# Tuning an antibody Fv against ribosomal protein bL25

Target, cyanobacterial large ribosomal subunit protein bL25 (possibly one domain of it): MALTVETKKRPEGSKPKALRRAGFIPANLYGHNGRESISLVVDAKVVERLLKAAAVKKTEIELNIPELEWTGKTILQEVQIHPAKGTPYHISFLATAKG

Starting antibody Fv: VH: EVQLVQSGAEVKKPGESLKISCKGSGYSFTYDNIGWVRQMPGKGLEWMGIIIFGWLRTRYSPSFQGQVTISADKSITTAYLQWSSLKASDTAMYYCARWDIYSDDDVYYWGQGTLVTVSS VL: DIVMTQTPLSSPVTLGQPASISCRSSQSVVEDDGDNDLSWLQQRPGQPPRLLIYKASTRLSGVPDRFSGSGAGTDFTLKISRVEAEDVGVYYCMQVLGWNVTFGGGTKVEIK

Co-folded model of the target and the binder:
């Protein structure tokens, strides 16, 4: 069963720490269009569930960015974890070139 | 100018339902959050939870999970706090507060408070 | 949850005398950027809370310099160098390491 993650574009001018306090996890998507990177936010509760269900660099995730009408297959390329708290503070999605 | 305006004071009996509101104005709510704080008479502040307008999703403090419902109507930039069956122990002042995602300071904007009195 | 413990519960002070309020957290409130995410709120009688100090020691614009915050990690202090009549109220420390906020129990400052 495929995992699907809805995302939003990261608000311009927003601060990463303030976003986390507000229940958002900063993220990015790359590999979808050359060197382009899209700054995103993901619901922190969704990230928690995702990390329980997916293996980093392995599990295929269908990423949805409604604001850009973009949907594509990705993997969790990197998860940055707070060393003392054990909570995620940033995640990276890498688009897969699967046609 | 950012403002949070709460609905007026309420006097209720145990077992009755109640929905109070917090309306924001003066900015876009697309990615903002409204948090709720309880203050029982003569007591301190207690964090209840937030509604994330961008996702229309709620997060509750463990102490309040299942005790209240936090919701929102995005079209009128209004957050709600709701009880299905009030108890006398729900008597308190209830504040809404806005989480700012654009600065390093914390909860800068507060509503004026809604006093809820529940008595037999 | 991170438990925030404030002392004293009540601080009666003579006008013009200093006040000192302690806040201890059950866990470190240091974020990944090195900041101490500890804030101080003031609640005057009959009013909503307002932010005084964030990041342990940074005063919000418009807050008088008689208010100062200090500390790191788990131990924090709010000082009022010379208490004025307008400073009467309850002071709370607050940790903001995410969406799940916790408050200290409050310290009532009053003129004796």
């Amino acid at each position: 069963m495929a995992l699907t993650v809805e995302t939003k574009k990261r608000p311009e001018g927003s601060k990463p720490k303030a976003l986390r306090r507000a229940g958002f996890i900063p993220a990015n998507l790359y590999g979808h269009n050359g060197r382009e990177s899209i700054s995103l936010v993901v619901d922190a509760k969704v990230v928690e569930r995702l990390l329980k269900a997916a293996a980093v660099k392995k599990t295929e995730i269908e990423l949805n960015i409604p604001e850009l009408e973009w949907t594509g297959k990705t993997i969790l390329q990197e998860v940055q974890i707070h060393p003392a708290k054990g909570t995620p503070y940033h995640i990276s999605f890498l688009a897969t070139a699967k046609g | 100018e950012v403002q949070l305006v709460q609905s007026g004071a309420e006097v209720k009996k145990p077992g009755e339902s109640l929905k109070i509101s917090c309306k924001g104005s003066g900015y876009s709510f697309t990615y903002d959050n409204i948090g709720w704080v309880r203050q029982m008479p003569g007591k301190g502040l207690e964090w209840m939870g937030i509604i994330i307008f961008g996702w229309l999703r709620t997060r509750y403090s463990p102490s309040f999970q299942g005790q209240v419902t936090i919701s929102a109507d995005k079209s009128i930039t209004t957050a709600y706090l709701q009880w299905s069956s009030l108890k006398a122990s729900d008597t308190a002042m209830y504040y809404c507060a806005r989480w700012d995602i654009y600065s390093d300071d914390d909860v800068y904007y507060w509503g004026q408070g809604t006093l809820v009195t529940v008595s037999s | 949850d991170i438990v925030m413990t404030q002392t004293p519960l009540s601080s009666p002070v003579t006008l013009g005398q200093p006040a000192s309020i302690s806040c201890r957290s059950s866990q470190s409130v240091v974020e990944d950027d090195g900041d101490n995410d500890l804030s101080w709120l003031q609640q005057r009688p009959g009013q909503p809370p307002r932010l005084l100090i964030y990041k342990a020691s940074t005063r919000l614009s418009g807050v008088p310099d008689r208010f100062s915050g200090s500390g790191a990690g788990t131990d924090f202090t709010l000082k009022i160098s010379r208490v004025e009549a307008e400073d009467v109220g309850v002071y709370y420390c607050m940790q903001v390491l995410g969406w799940n906020v916790t408050f200290g129990g409050g310290t009532k400052v009053e003129i004796k």

The site centres on the target's K17–A22 helix, which carries the positive charges of K17, R20 and R21. Around it lie the K8–K15 loop, strand residues F24, V41 and D43, and a patch formed by H82, K85 and Y89.

Binder residues carry a VH or VL prefix, unprefixed residues are the target's, and numbering is sequential along each chain. Each variant is built on and compared with the incumbent, the best design so far. All structures and binding effects here are a model's plausible guesses, not measurements.

## 1. What does VL D32L do?

Prediction: Binding is stronger, and this variant becomes the incumbent.

In CDR-L1, VL D32 forms a salt bridge with R20. Leucine instead rests against R20, H82 and Y89, while VL E31 takes over the bridge. The added nonpolar contact probably outweighs a few lost VH contacts, including a hydrogen bond from VH Y31 to E67.

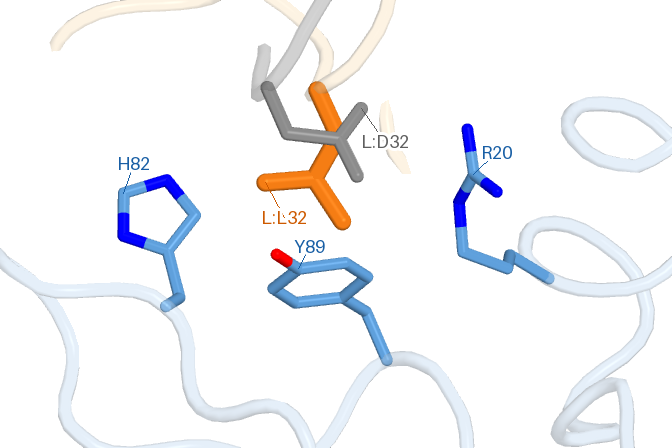
VL D32L, with the old side chain gray, the new one orange, and target R20, H82 and Y89 blue. The close-ups each come from a single predicted structure, whose polar contacts are dashed; the text goes by what most predictions agree on, which may be fewer bonds.

## 2. How does VH W55I + VH R59W fare?

Prediction: It underperforms in silico.

In the incumbent's CDR-H2, VH W55 covers K8, F24 and V41, while VH R59 pairs with D43 and hydrogen-bonds to the backbone of A22 and G23. The variant cannot be placed reliably. Losing either the broad ring or the polar contacts could be responsible.

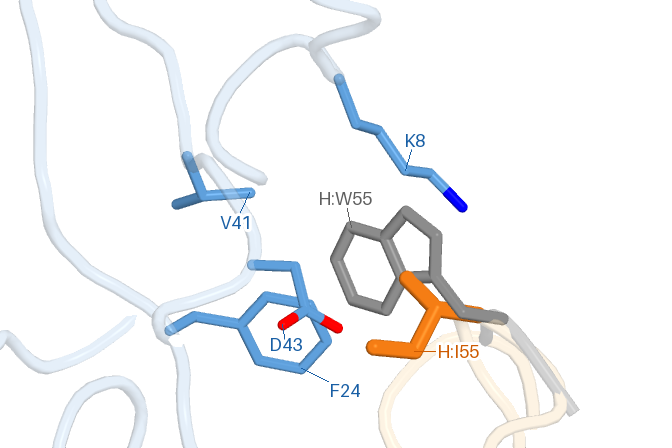
VH W55I overlaid on the incumbent's pose, with target K8, F24, V41 and D43.

## 3. What about VL L32Y + VL W99Q?

Prediction: This is a poorer predicted binder.

The mutations replace the leucine beside R20, H82 and Y89 and the CDR-L3 tryptophan whose backbone bonds to that of R21. Glutamine could make the same bond in principle, but without a dependable pose the cause stays open.

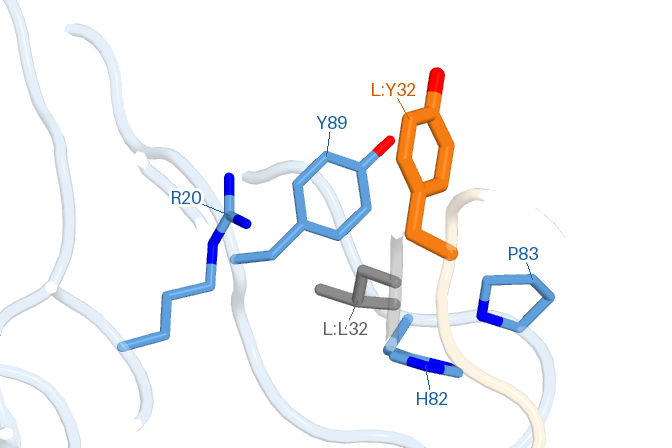
VL L32Y with target R20, H82, P83 and Y89.

## 4. What follows from VH R57Y + VL D35Y?

Prediction: The pair is inferior by the score.

Two salt bridges disappear: VH R57 to D43 and VL D35 to K17. VH Y57 hydrogen-bonds to K8 and lies against F24 and D43, but VL Y35 finds no stable partner. VL E31 also switches from R20 to K85. Reduced charge pairing with the helix may explain the decline.

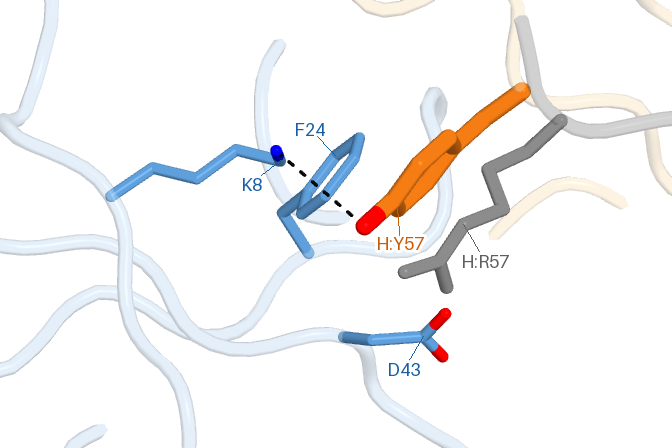
VH R57Y with target K8, F24 and D43.

## 5. Does VH N33M + VH W55Y change anything?

Prediction: Binding is about the same, so the incumbent stays.

Tyrosine keeps the tryptophan's contacts with K8, F24 and V41, suggesting that a smaller aromatic ring suffices. In CDR-H1, VH M33 reaches R21 and A22, where asparagine only grazes A22. Elsewhere, VH I52 loses contact with F24 and VH I101 with P11.

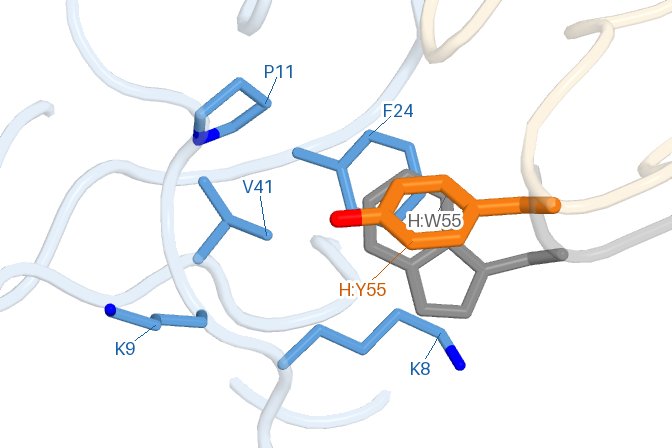
VH W55Y with target K8, P11, F24 and V41.

## 6. How does VH D100H + VL E31Y compare?

Prediction: Binding is far weaker.

VH D100 in CDR-H3 only brushes A18, whereas VL E31 lies against K17 and bridges to R20. No trustworthy pose emerges. Removing two acids near a basic helix is a plausible cost, though neither mutation is tested alone.

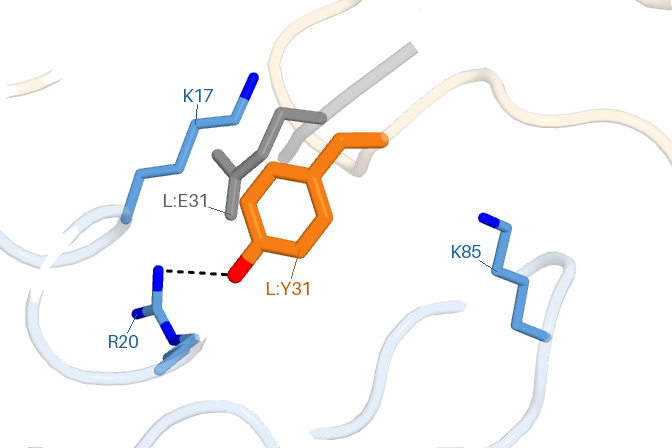
VL E31Y with target K17, R20 and K85.

## 7. What happens with VH Y31H + VL W99F?

Prediction: The variant underperforms the incumbent in silico.

Before mutation, VH Y31 rests on P11 and VL W99 makes its backbone bond to R21. Both rings shrink, but the modelled complex is too uncertain to show which change matters.

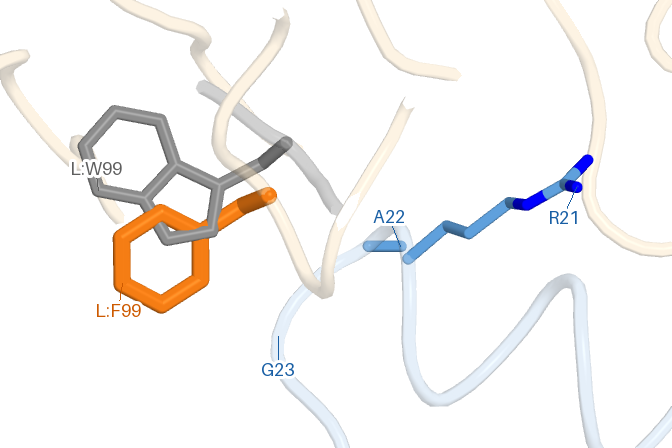
VL W99F with target R21, A22 and G23.

## 8. What does VL L32I do?

Prediction: It is about level by the score, and leucine stays.

Isoleucine keeps H82 and Y89 but loses R20, while the VL V30 backbone gains a hydrogen bond to H82. The patch seems to accept either aliphatic shape.

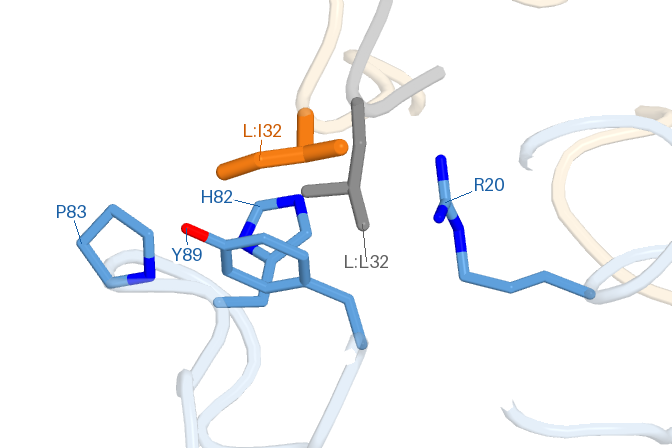
VL L32I with target R20, H82, P83 and Y89.

## 9. How does VL L32N + VL D35Q fare?

Prediction: The result is a poorer predicted binder.

Neutral amides replace both the leucine against R20, H82 and Y89 and the acid paired with K17. Nonpolar contact and charge attraction probably suffer, though there is no reliable pose to confirm it.

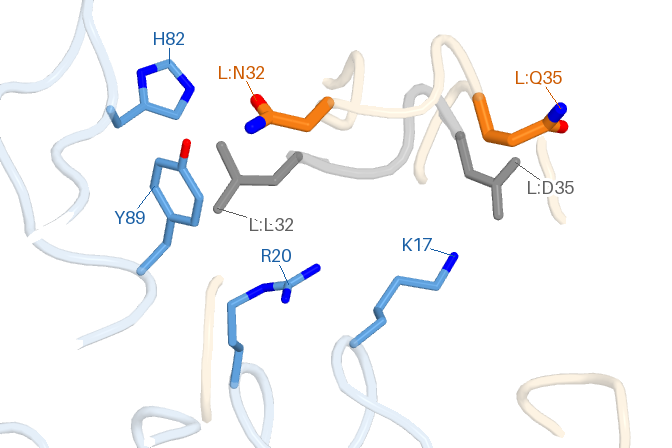
VL L32N + VL D35Q overlaid on the incumbent's pose, with target K17, R20, H82 and Y89.

## 10. What about VL L32T + VL D35L?

Prediction: This pair is far inferior by the score.

The same contacts are at stake, and placement is again uncertain. Threonine offers Y89 and its neighbours less surface, and leucine, unlike glutamine, cannot even hydrogen-bond to K17 through its side chain. That may account for the steeper fall.

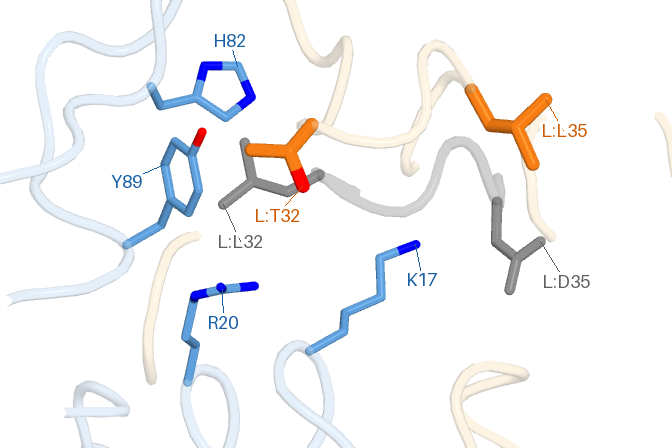
VL L32T + VL D35L with target K17, R20, H82 and Y89.

## 11. What follows from VH R59Y + VH I101D?

Prediction: Binding is much weaker.

The incumbent's VH I101 nestles against P11, S14 and L19, with a backbone bond to K15. Putting a charge there is probably costly. VH R59's bridge to D43 is also given up, and the model settles on no clear arrangement.

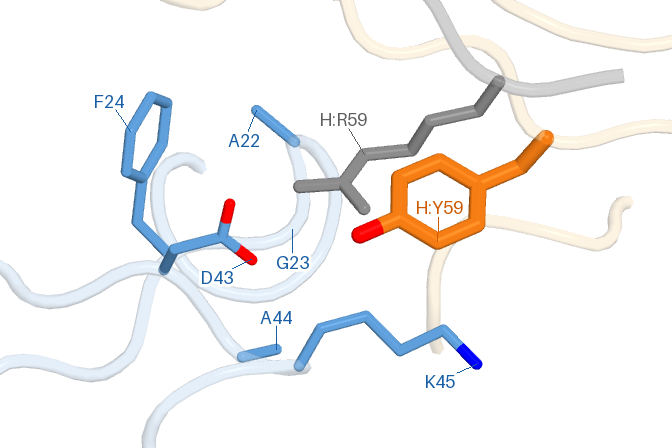
VH R59Y with target A22, G23, D43 and K45.

## 12. Does VH R59L change anything?

Prediction: It roughly ties in silico and is not carried forward.

Leucine trades arginine's bonds to A22, G23 and D43 for contact with K45. VH N33 and VH I50 gain contact with A22, while VL W99 loses its bond to R21. The arginine thus looks replaceable, casting suspicion on VH I101D in variant 11, although tyrosine may behave differently from leucine.

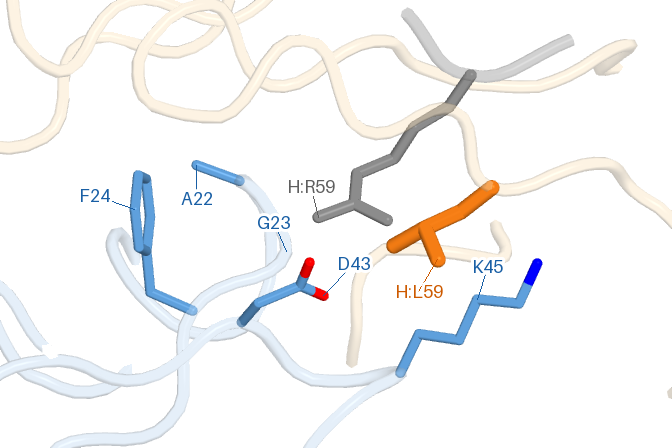
VH R59L with target A22, G23, D43 and K45.

## 13. How does VH N33I + VH Y102M compare?

Prediction: It is superior by the score, and both mutations enter the incumbent.

VH I33 skims A22 just as asparagine does. In CDR-H3, methionine keeps tyrosine's contacts with G13 and S14 but drops P11. These contacts do not explain the gain, and neither mutation can claim it alone.

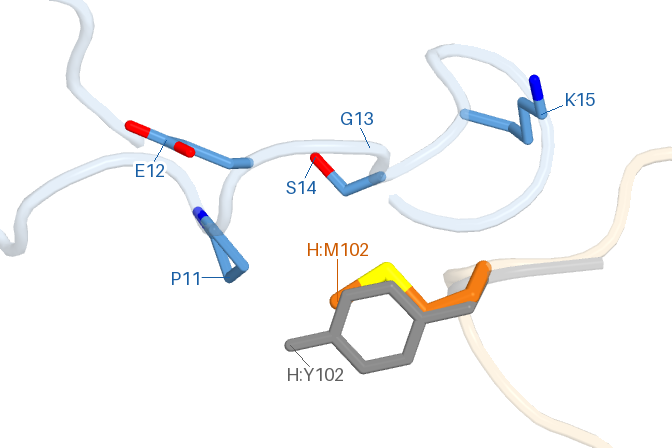
VH Y102M with target P11, G13 and S14.

## 14. What happens with VH I101H + VH D104W?

Prediction: This is a far poorer predicted binder.

In the incumbent, VH I101 sits against S14, A18 and L19, and VH D104 against K15. The variant has no dependable pose. A polar ring may fit the isoleucine's niche badly, while tryptophan adds bulk and removes an acid beside a lysine.

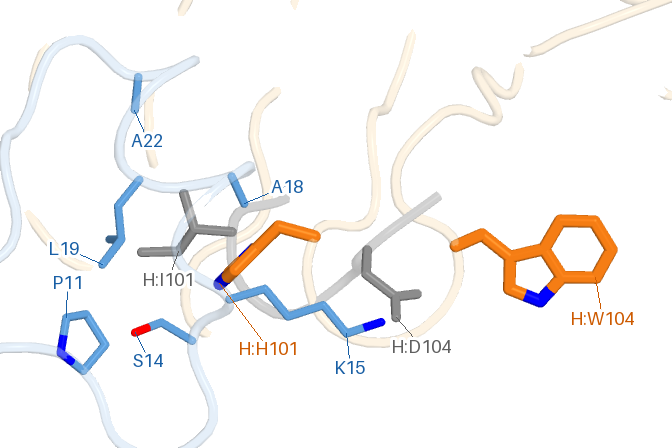
VH I101H + VH D104W with target S14, K15, A18 and L19.

## 15. What about VL E31D + VL L32F?

Prediction: Binding is weaker.

Phenylalanine touches the same residues as leucine now does: R20, H82, K85 and Y89. The shorter VL D31 bridges to K17 instead of R20, and VL D33 loses its hold on K17. This reshuffling may be the cost, though the larger ring could contribute.

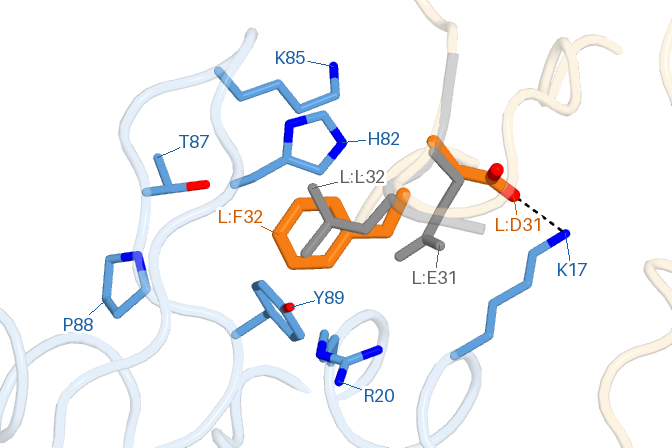
VL E31D + VL L32F with target K17, R20, H82, K85 and Y89.

## 16. How does VH I33T + VH R57K fare?

Prediction: Binding is essentially unchanged, and the incumbent stands.

Lysine preserves the D43 bridge without arginine's close approach to the like-charged K8. Threonine loses isoleucine's faint touch on A22. Meanwhile, VH I101 gains contact with A22 but loses its backbone bond to K15.

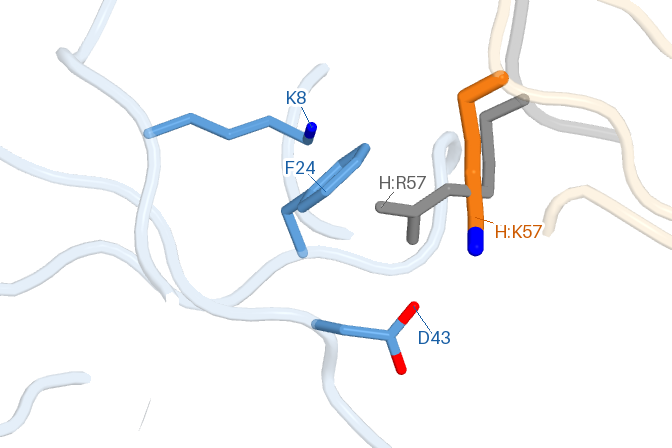
VH R57K with target K8, F24 and D43.

## 17. What follows from VH R57V + VL G98S?

Prediction: The pair outperforms the incumbent in silico and replaces it.

Valine gives up the D43 bridge, removes a positive charge near K8, and only grazes K8 and F24. VL S98, like glycine, hardly reaches R21. Reduced repulsion might help, but variant 16 also eases it without a net gain, and the serine's share is unknown.

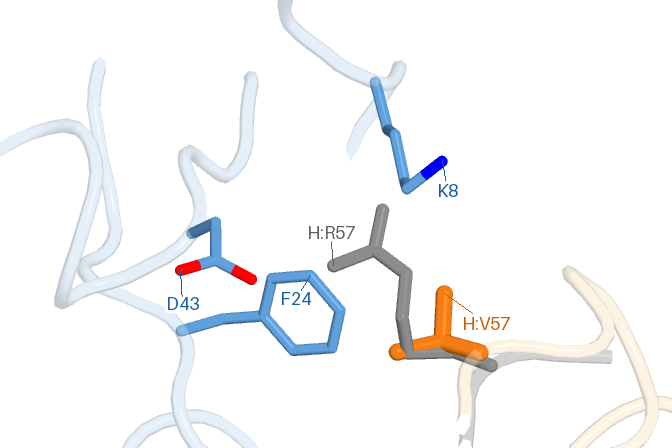
VH R57V with target K8, F24 and D43.

## The resulting design

Variant 17 is the overall best, carrying VH N33I + VH R57V + VH Y102M + VL D32L + VL G98S. It is a far better predicted binder than the start, with an interface modelled at moderate confidence.

Final sequence: VH: EVQLVQSGAEVKKPGESLKISCKGSGYSFTYDIIGWVRQMPGKGLEWMGIIIFGWLVTRYSPSFQGQVTISADKSITTAYLQWSSLKASDTAMYYCARWDIMSDDDVYYWGQGTLVTVSS VL: DIVMTQTPLSSPVTLGQPASISCRSSQSVVELDGDNDLSWLQQRPGQPPRLLIYKASTRLSGVPDRFSGSGAGTDFTLKISRVEAEDVGVYYCMQVLSWNVTFGGGTKVEIK

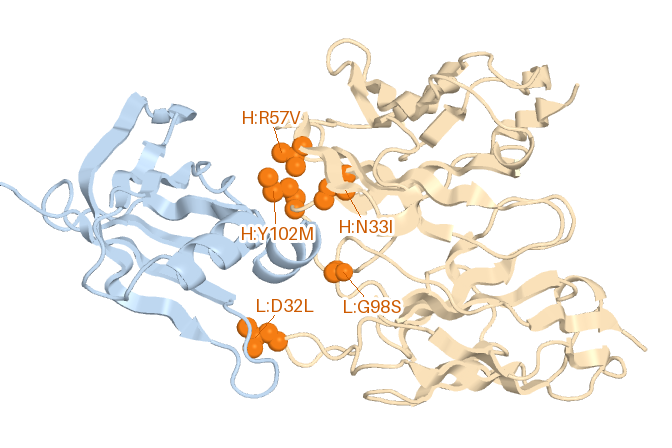
The final complex, with the target pale blue, the binder pale orange, and side chains that differ from the start as orange spheres.

## What does bL25 want from a binder?

The predictions favor acids around the basic helix. VL E31 pairs with R20, VL D33 and VL D35 with K17, and VL D37 and VH D106 with both K17 and R21.

They also favor nonpolar contacts around those charges: leucine or isoleucine at VL 32 against H82 and Y89, an aromatic ring at VH 55 over F24 and V41, and isoleucine at VH 101 beside A18 and L19. Salt bridges to D43 look individually dispensable, since aliphatic residues are tolerated at either VH 57 or VH 59.

The predictions disfavor removing the acids at VL 31 and VL 35, putting polar residues at VH 101, putting small polar or aromatic residues at VL 32, and replacing VL W99. These cautions come mostly from paired mutations, so the blame on any one position remains an inference.